The target is a YdhG-like domain-containing protein from Micrococcales.

Target sequence: MTSTVDLYLDNLPDPWSRHTAEAVIIMIRESGALGEFIKWGSPYFSVNGRAVVKIHAAHDWIDVFFYRGSELRDPNELLGSEGKSSMRRVQIFRDQSVPDGVQDLIHQAIVHAERSGHSRDHE

Starting minibinder sequence: MLKKIIKEFLKKQKNGEDAEWSVTYETENGVEFIFHVQLSGKYVDFYMYNDKTEDLKVFSYEVKNEAELRKAIEEFAAEVERAVKEEEQ

A model of the two together, with the target as the first chain:
Amino acid sequence: MTSTVDLYLDNLPDPWSRHTAEAVIIMIRESGALGEFIKWGSPYFSVNGRAVVKIHAAHDWIDVFFYRGSELRDPNELLGSEGKSSMRRVQIFRDQSVPDGVQDLIHQAIVHAERSGHSRDHE
Amino acid sequence: MLKKIIKEFLKKQKNGEDAEWSVTYETENGVEFIFHVQLSGKYVDFYMYNDKTEDLKVFSYEVKNEAELRKAIEEFAAEVERAVKEEEQ
């Protein structure tokens, strides 16, 4: 089944970027049934209309943005330093594979989005 | 602030060093943004995150000299201004 995210992957010119982004997307798809979109040129994944994960392919790294990253258990310290915002990211640099623990972060993020049931009654 | 960022990034790029700059900004009506700039080699990436709407925009540029870096930062600054104005009405 071809989606806009699948087309994004096919159009990534760099083999490392394509394979690494694909590995992350497979982890996302295996973790739940998320809405998949392209926003601002990059894959965006949601549950119940809530942003969960976004992927960005830079030249020398892949970003995996976790919109509620500050709320996730991160024993491998993949998400970097804290800020006031809830958003955090994992950077996967060229010459690396996807770090151990990314799949667990993805699972947590999806469960968090589903459990919160959080939606504004109207916004 | 732009001149300082440009000067520091050009120095880092000339030395073959990566550079990163980030700031959290709060609008008059309390909306938080993250503005982020990251240099690697001849590439600079920007992202802007609106914590209220959860809108995340990412921009990537290949920059070979000071003029191209200035242009990239000016384009990002224009997007920042637009996004902040939208939140402040």

All structures and binding effects described here come from computation, not from measurement.

The first candidate mutates binder E to N at position 54. Predicted binding is greatly reduced relative to the parent sequence, the best design so far. E54, on the binder's fourth strand, rests against target Y67 and forms a salt bridge with target R68. Asparagine is shorter and neutral, so losing that bridge is a likely cause, although the candidate cannot be placed reliably on the target.

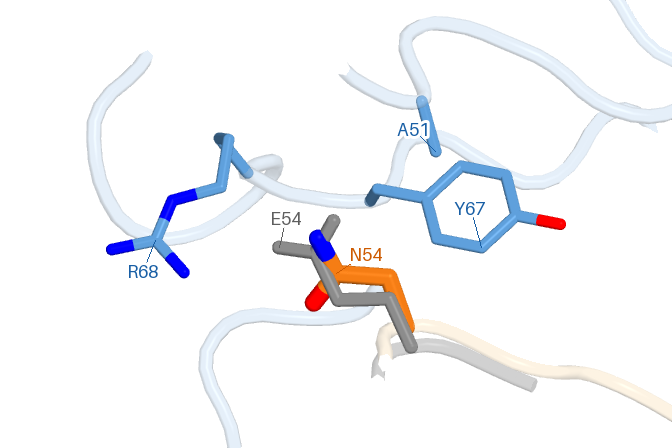
E to N at position 54, overlaid on the parent's pose near target A51, Y67 and R68, with the old side chain gray, the new one orange and target residues blue. Here and below, any dashes link polar atoms that lie close in one sampled model; only those that persist from model to model count as bonds in the text.

With L to F at position 56, computed binding goes down sharply. Binder L56, on the same strand, nestles among target K54, F65 and Y67. No dependable pose emerges with phenylalanine, whose rigid ring may be too bulky for this space.

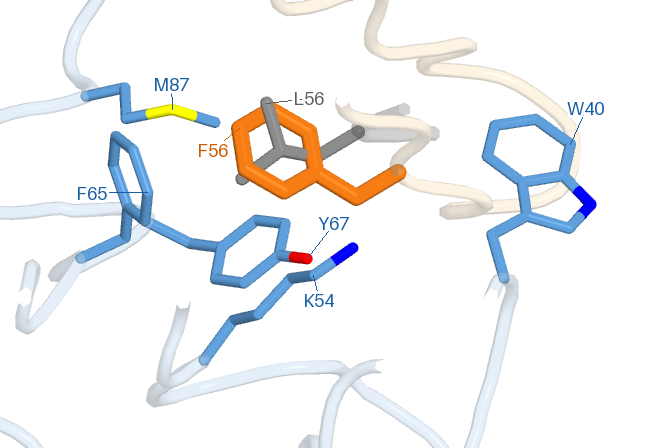
L to F at position 56, with target K54, F65 and Y67.

Next is E to Q at position 54, and the modelled interface deteriorates. Glutamine keeps the length of glutamate but cannot form a salt bridge with target R68. The pose is again uncertain, but the smaller penalty than with asparagine suggests that reach counts alongside charge.

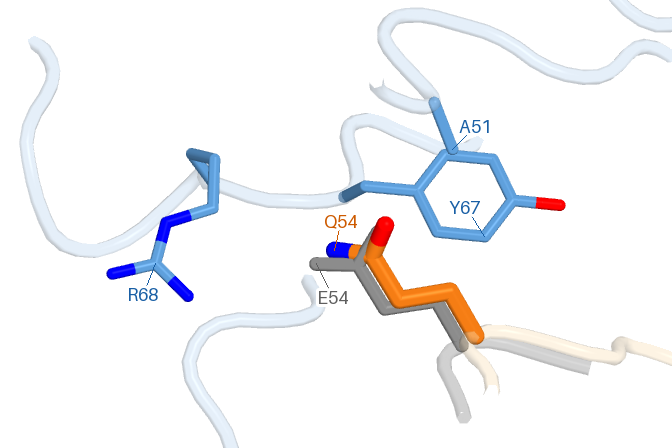
E to Q at position 54, with target Y67 and R68.

L to Y at position 56 is computed to be highly unfavorable. Leucine's fit against target K54, F65 and Y67 gives way to an unreliable placement. Both aromatic replacements fare alike, which points to ring size or shape more than to tyrosine's hydroxyl.

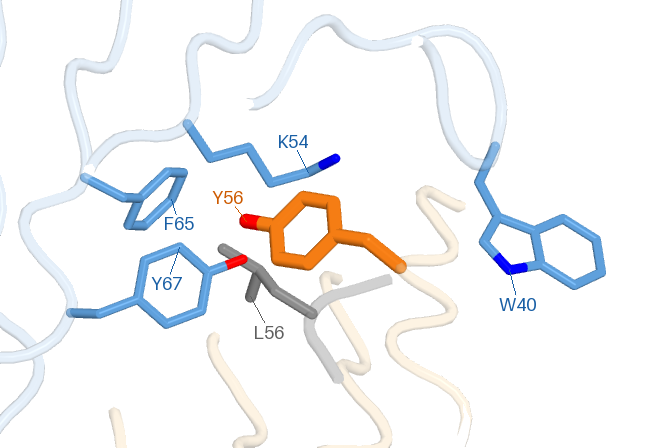
L to Y at position 56, with target K54, F65 and Y67.

For K to R at position 57, predicted binding is improved, and this candidate becomes the parent sequence. Both side chains reach from the fourth strand to W40, in a target loop, so the contact itself does not explain the gain. Arginine's flat, charged end may lie more favorably against the tryptophan ring.

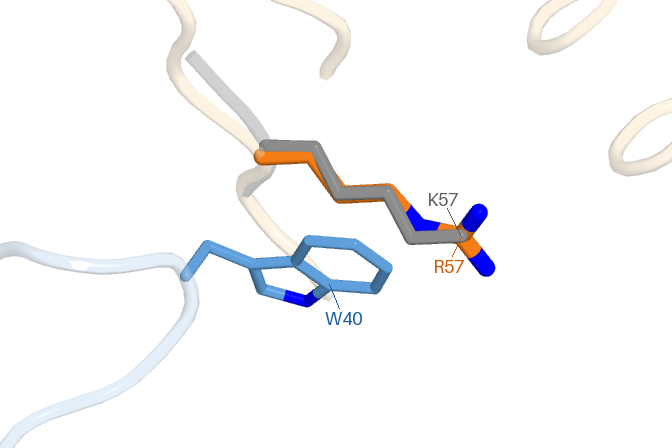
K to R at position 57, with target W40.

Mutating D to H at position 51 makes the modelled interface deteriorate severely. Binder D51 sits in a loop and hydrogen-bonds to target S85. Histidine still touches S85 but loses the bond, and binder Y47 leaves target M87 and R89. New hydrogen bonds form elsewhere, yet they apparently cannot replace what the small carboxylate anchors.

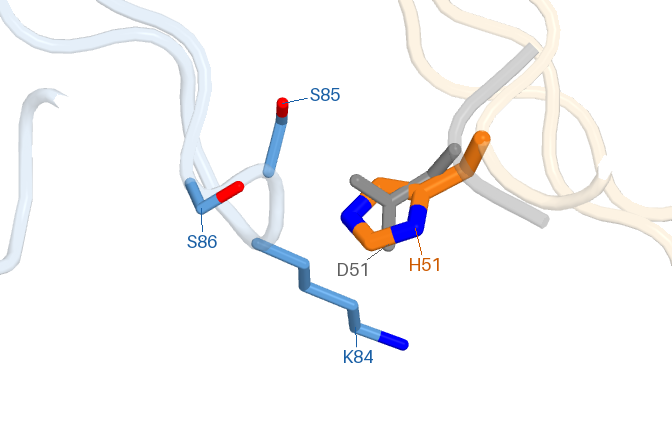
D to H at position 51, with target K84, S85 and S86.

Computed binding goes down with L to I at position 56. Isoleucine keeps leucine's contacts with target K54, F65 and Y67 and adds M87. However, binder S40 and D45 lose their hydrogen bonds to target D60 and H56, while binder Y43 and Y47 form new ones. Branching closer to the backbone may nudge the sheet out of its preferred fit.

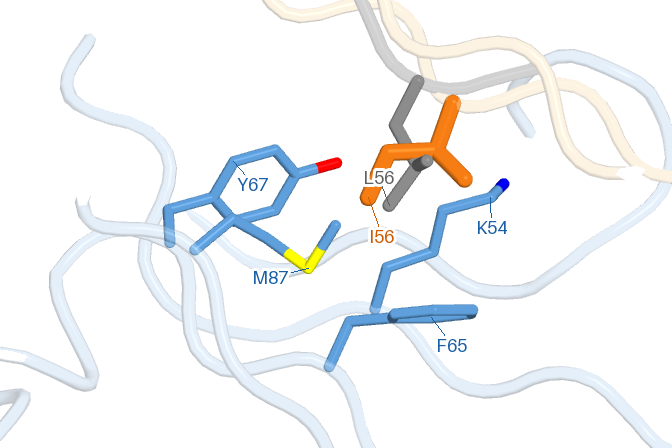
L to I at position 56, with target K54, F65, Y67 and M87.

The candidate with E to K at position 54 shows a large drop in predicted binding. Lysine still lies against target Y67, but the salt bridge with target R68 is gone, and binder Y47 trades target M87 and R89 for W61 and D63. Contact with Y67 seems insufficient without the negative charge.

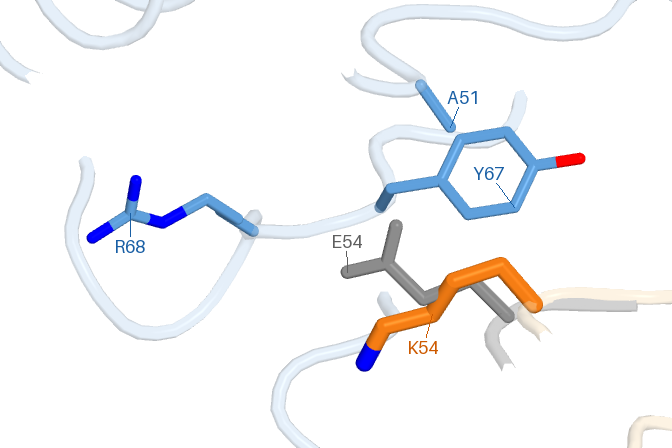
E to K at position 54, with target Y67 and R68.

D to Y at position 45 leaves predicted binding essentially unchanged, and the parent sequence is kept. Binder D45, on the third strand, hydrogen-bonds to target H56 and touches A58 and W61. Tyrosine contacts all of these, with a hydrogen bond to the backbone of target H59 instead. Elsewhere, binder S40 loses its bond to target D60, and binder Y47 loses target M87 and R89, so gains and losses may cancel.

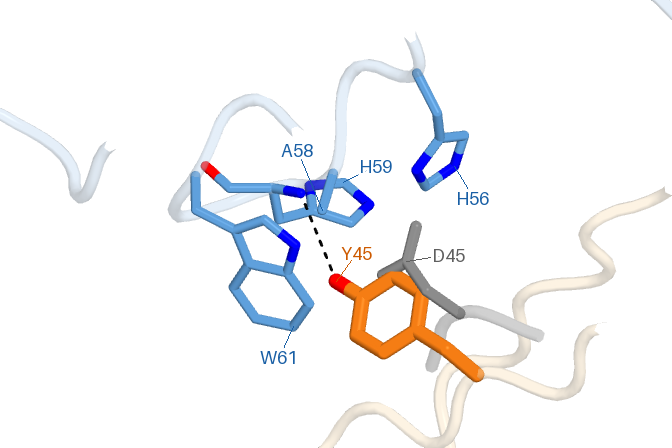
D to Y at position 45, with target H56, A58, H59 and W61.

With E to R at position 54, the modelled interface deteriorates markedly. Arginine keeps the contact with target Y67 but puts a positive charge beside target R68, and the binder shifts. Repulsion probably replaces attraction, consistent with the predicted cost of every substitution that removes this acid.

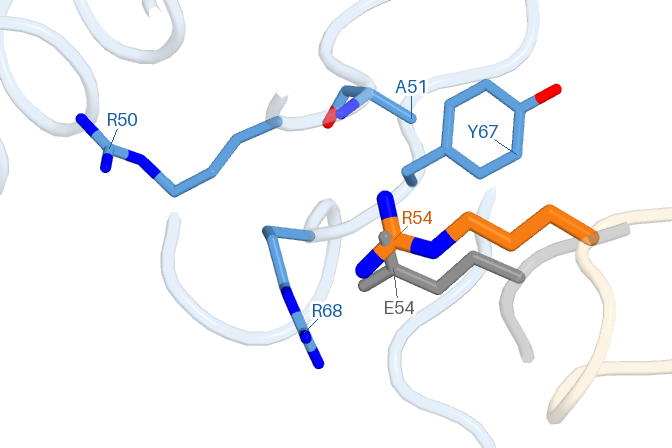
E to R at position 54, with target R50, Y67 and R68.

R to H at position 57 is computed to be unfavorable. Histidine keeps arginine's contact with target W40 and even adds a hydrogen bond to it, but binder F59 loses its own contact with W40. How well the binder covers this ring may matter more than the extra bond.

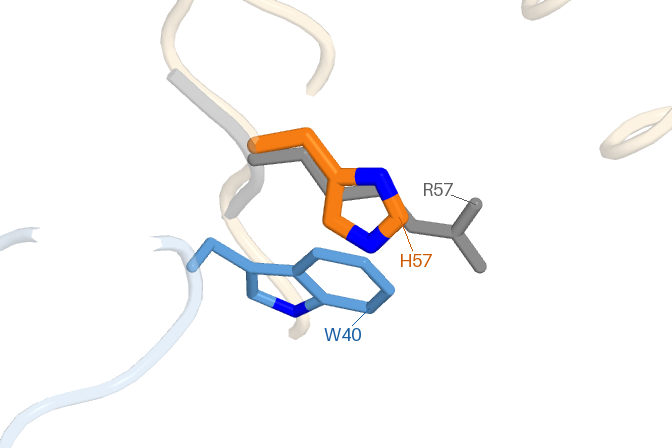
R to H at position 57, with target W40.

Changing Q to K at position 38 sends computed binding far down. Binder Q38, on the second strand, leans on target W61 and hydrogen-bonds to target R89 and Q91. Lysine retains only Q91, plausibly because it cannot accept a hydrogen bond from arginine. Binder D45 also loses its bond to target H56 and ends up near the like charge of target D63.

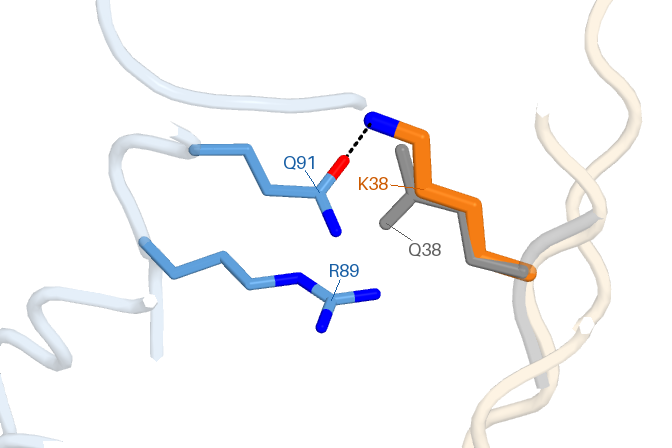
Q to K at position 38, with the parent overlaid on the new pose near target R89 and Q91.

For F to I at position 59, predicted binding is reduced. In the parent sequence, binder F59 on the fourth strand meets target W40, whereas isoleucine makes no lasting contact with the target. The larger aromatic side chain appears necessary to reach the tryptophan.

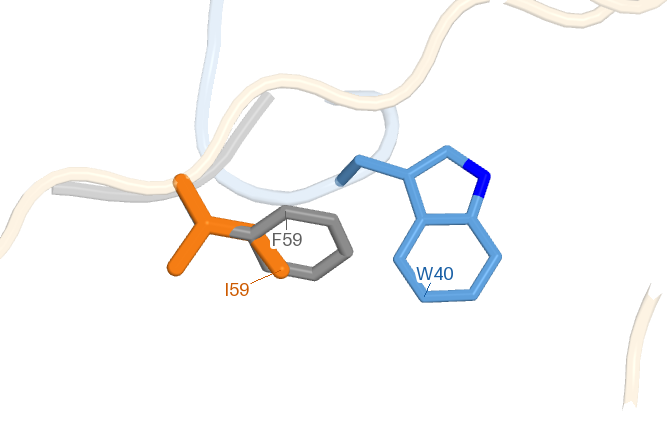
F to I at position 59, with target W40.

Y to S at position 47 is computed to be strongly unfavorable. From the third strand, binder Y47 lies across target F65, M87 and R89. Serine holds none of these contacts, probably leaving a gap over a largely hydrophobic patch.

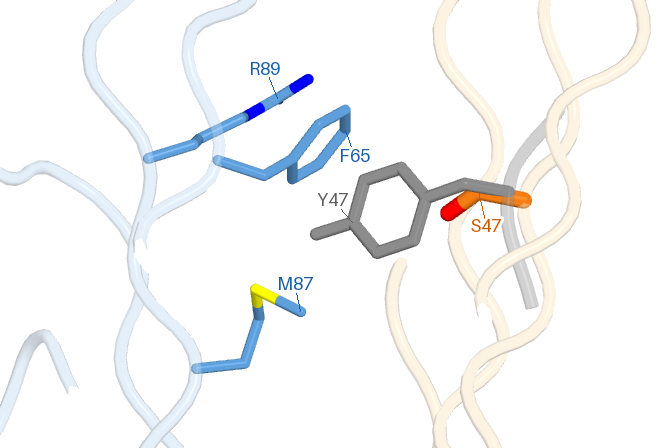
Y to S at position 47, with target F65, M87 and R89.

Predicted binding is much reduced by Y to K at position 43. Binder Y43, also on the third strand, rests on target H59. Lysine instead touches target W61 and forms a salt bridge with target D60. The binder shifts, breaking the links from its E20 to target R89 and its S40 to target D60. The new charge pair seems to come at the expense of the wider fit.

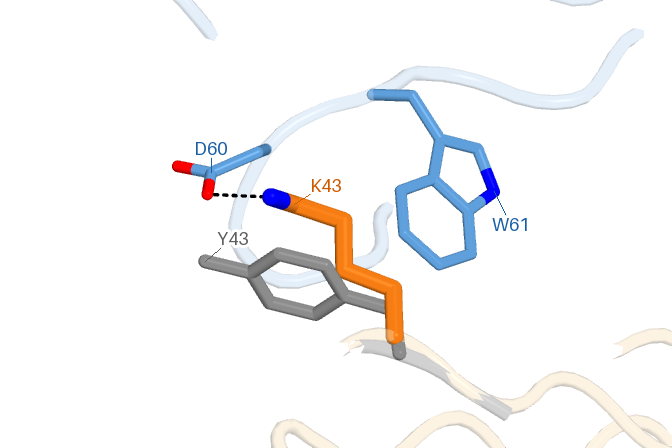
Y to K at position 43, with the parent overlaid on the new pose near target D60 and W61.

With V to T at position 58, the modelled interface improves, and the mutation is carried forward. Binder V58, on the fourth strand, touches target K54, H56 and F65. Threonine keeps the latter two contacts and hydrogen-bonds to target S42 and H56. Its hydroxyl likely satisfies these polar neighbors with little change in shape.

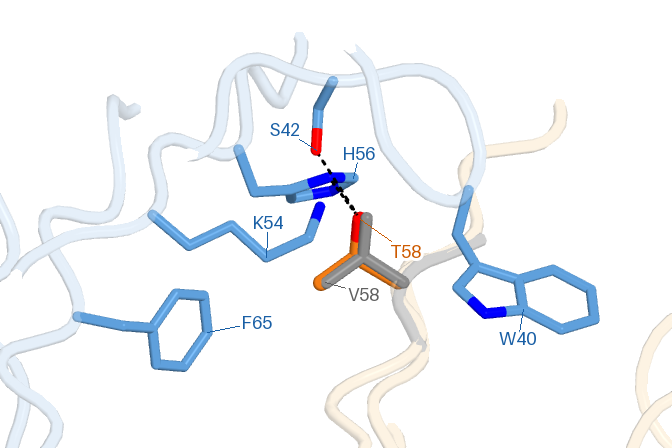
V to T at position 58, with target S42, K54, H56 and F65.

The best design combines K to R at position 57 with V to T at position 58. Its predicted binding is greatly improved over the start, and its interface is modelled with confidence.

Final sequence: MLKKIIKEFLKKQKNGEDAEWSVTYETENGVEFIFHVQLSGKYVDFYMYNDKTEDLRTFSYEVKNEAELRKAIEEFAAEVERAVKEEEQ

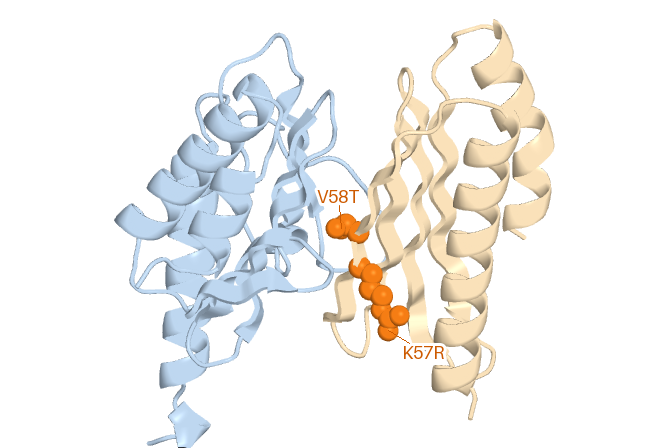
The final complex, with the target pale blue, the binder pale orange and the mutated side chains as orange spheres.

Against this target, the predictions favor a binder sheet with tyrosine at position 47 and leucine at 56 covering the patch around target F65, and with arginine at 57 and phenylalanine at 59 against target W40. Around these, they favor glutamate at 54 for target R68, aspartate at 51 for target S85, glutamine at 38 for target W61 and Q91, tyrosine at 43 for target H59, and threonine at 58 for target S42 and H56. Position 45 tolerates aspartate or tyrosine.

The predictions disfavor neutral or positive residues at binder position 54, aromatic rings or isoleucine at 56, histidine at 51 or 57, lysine at 38 or 43, and smaller side chains at 47 or 59. An added contact is no guarantee of better computed binding when neighboring contacts are lost.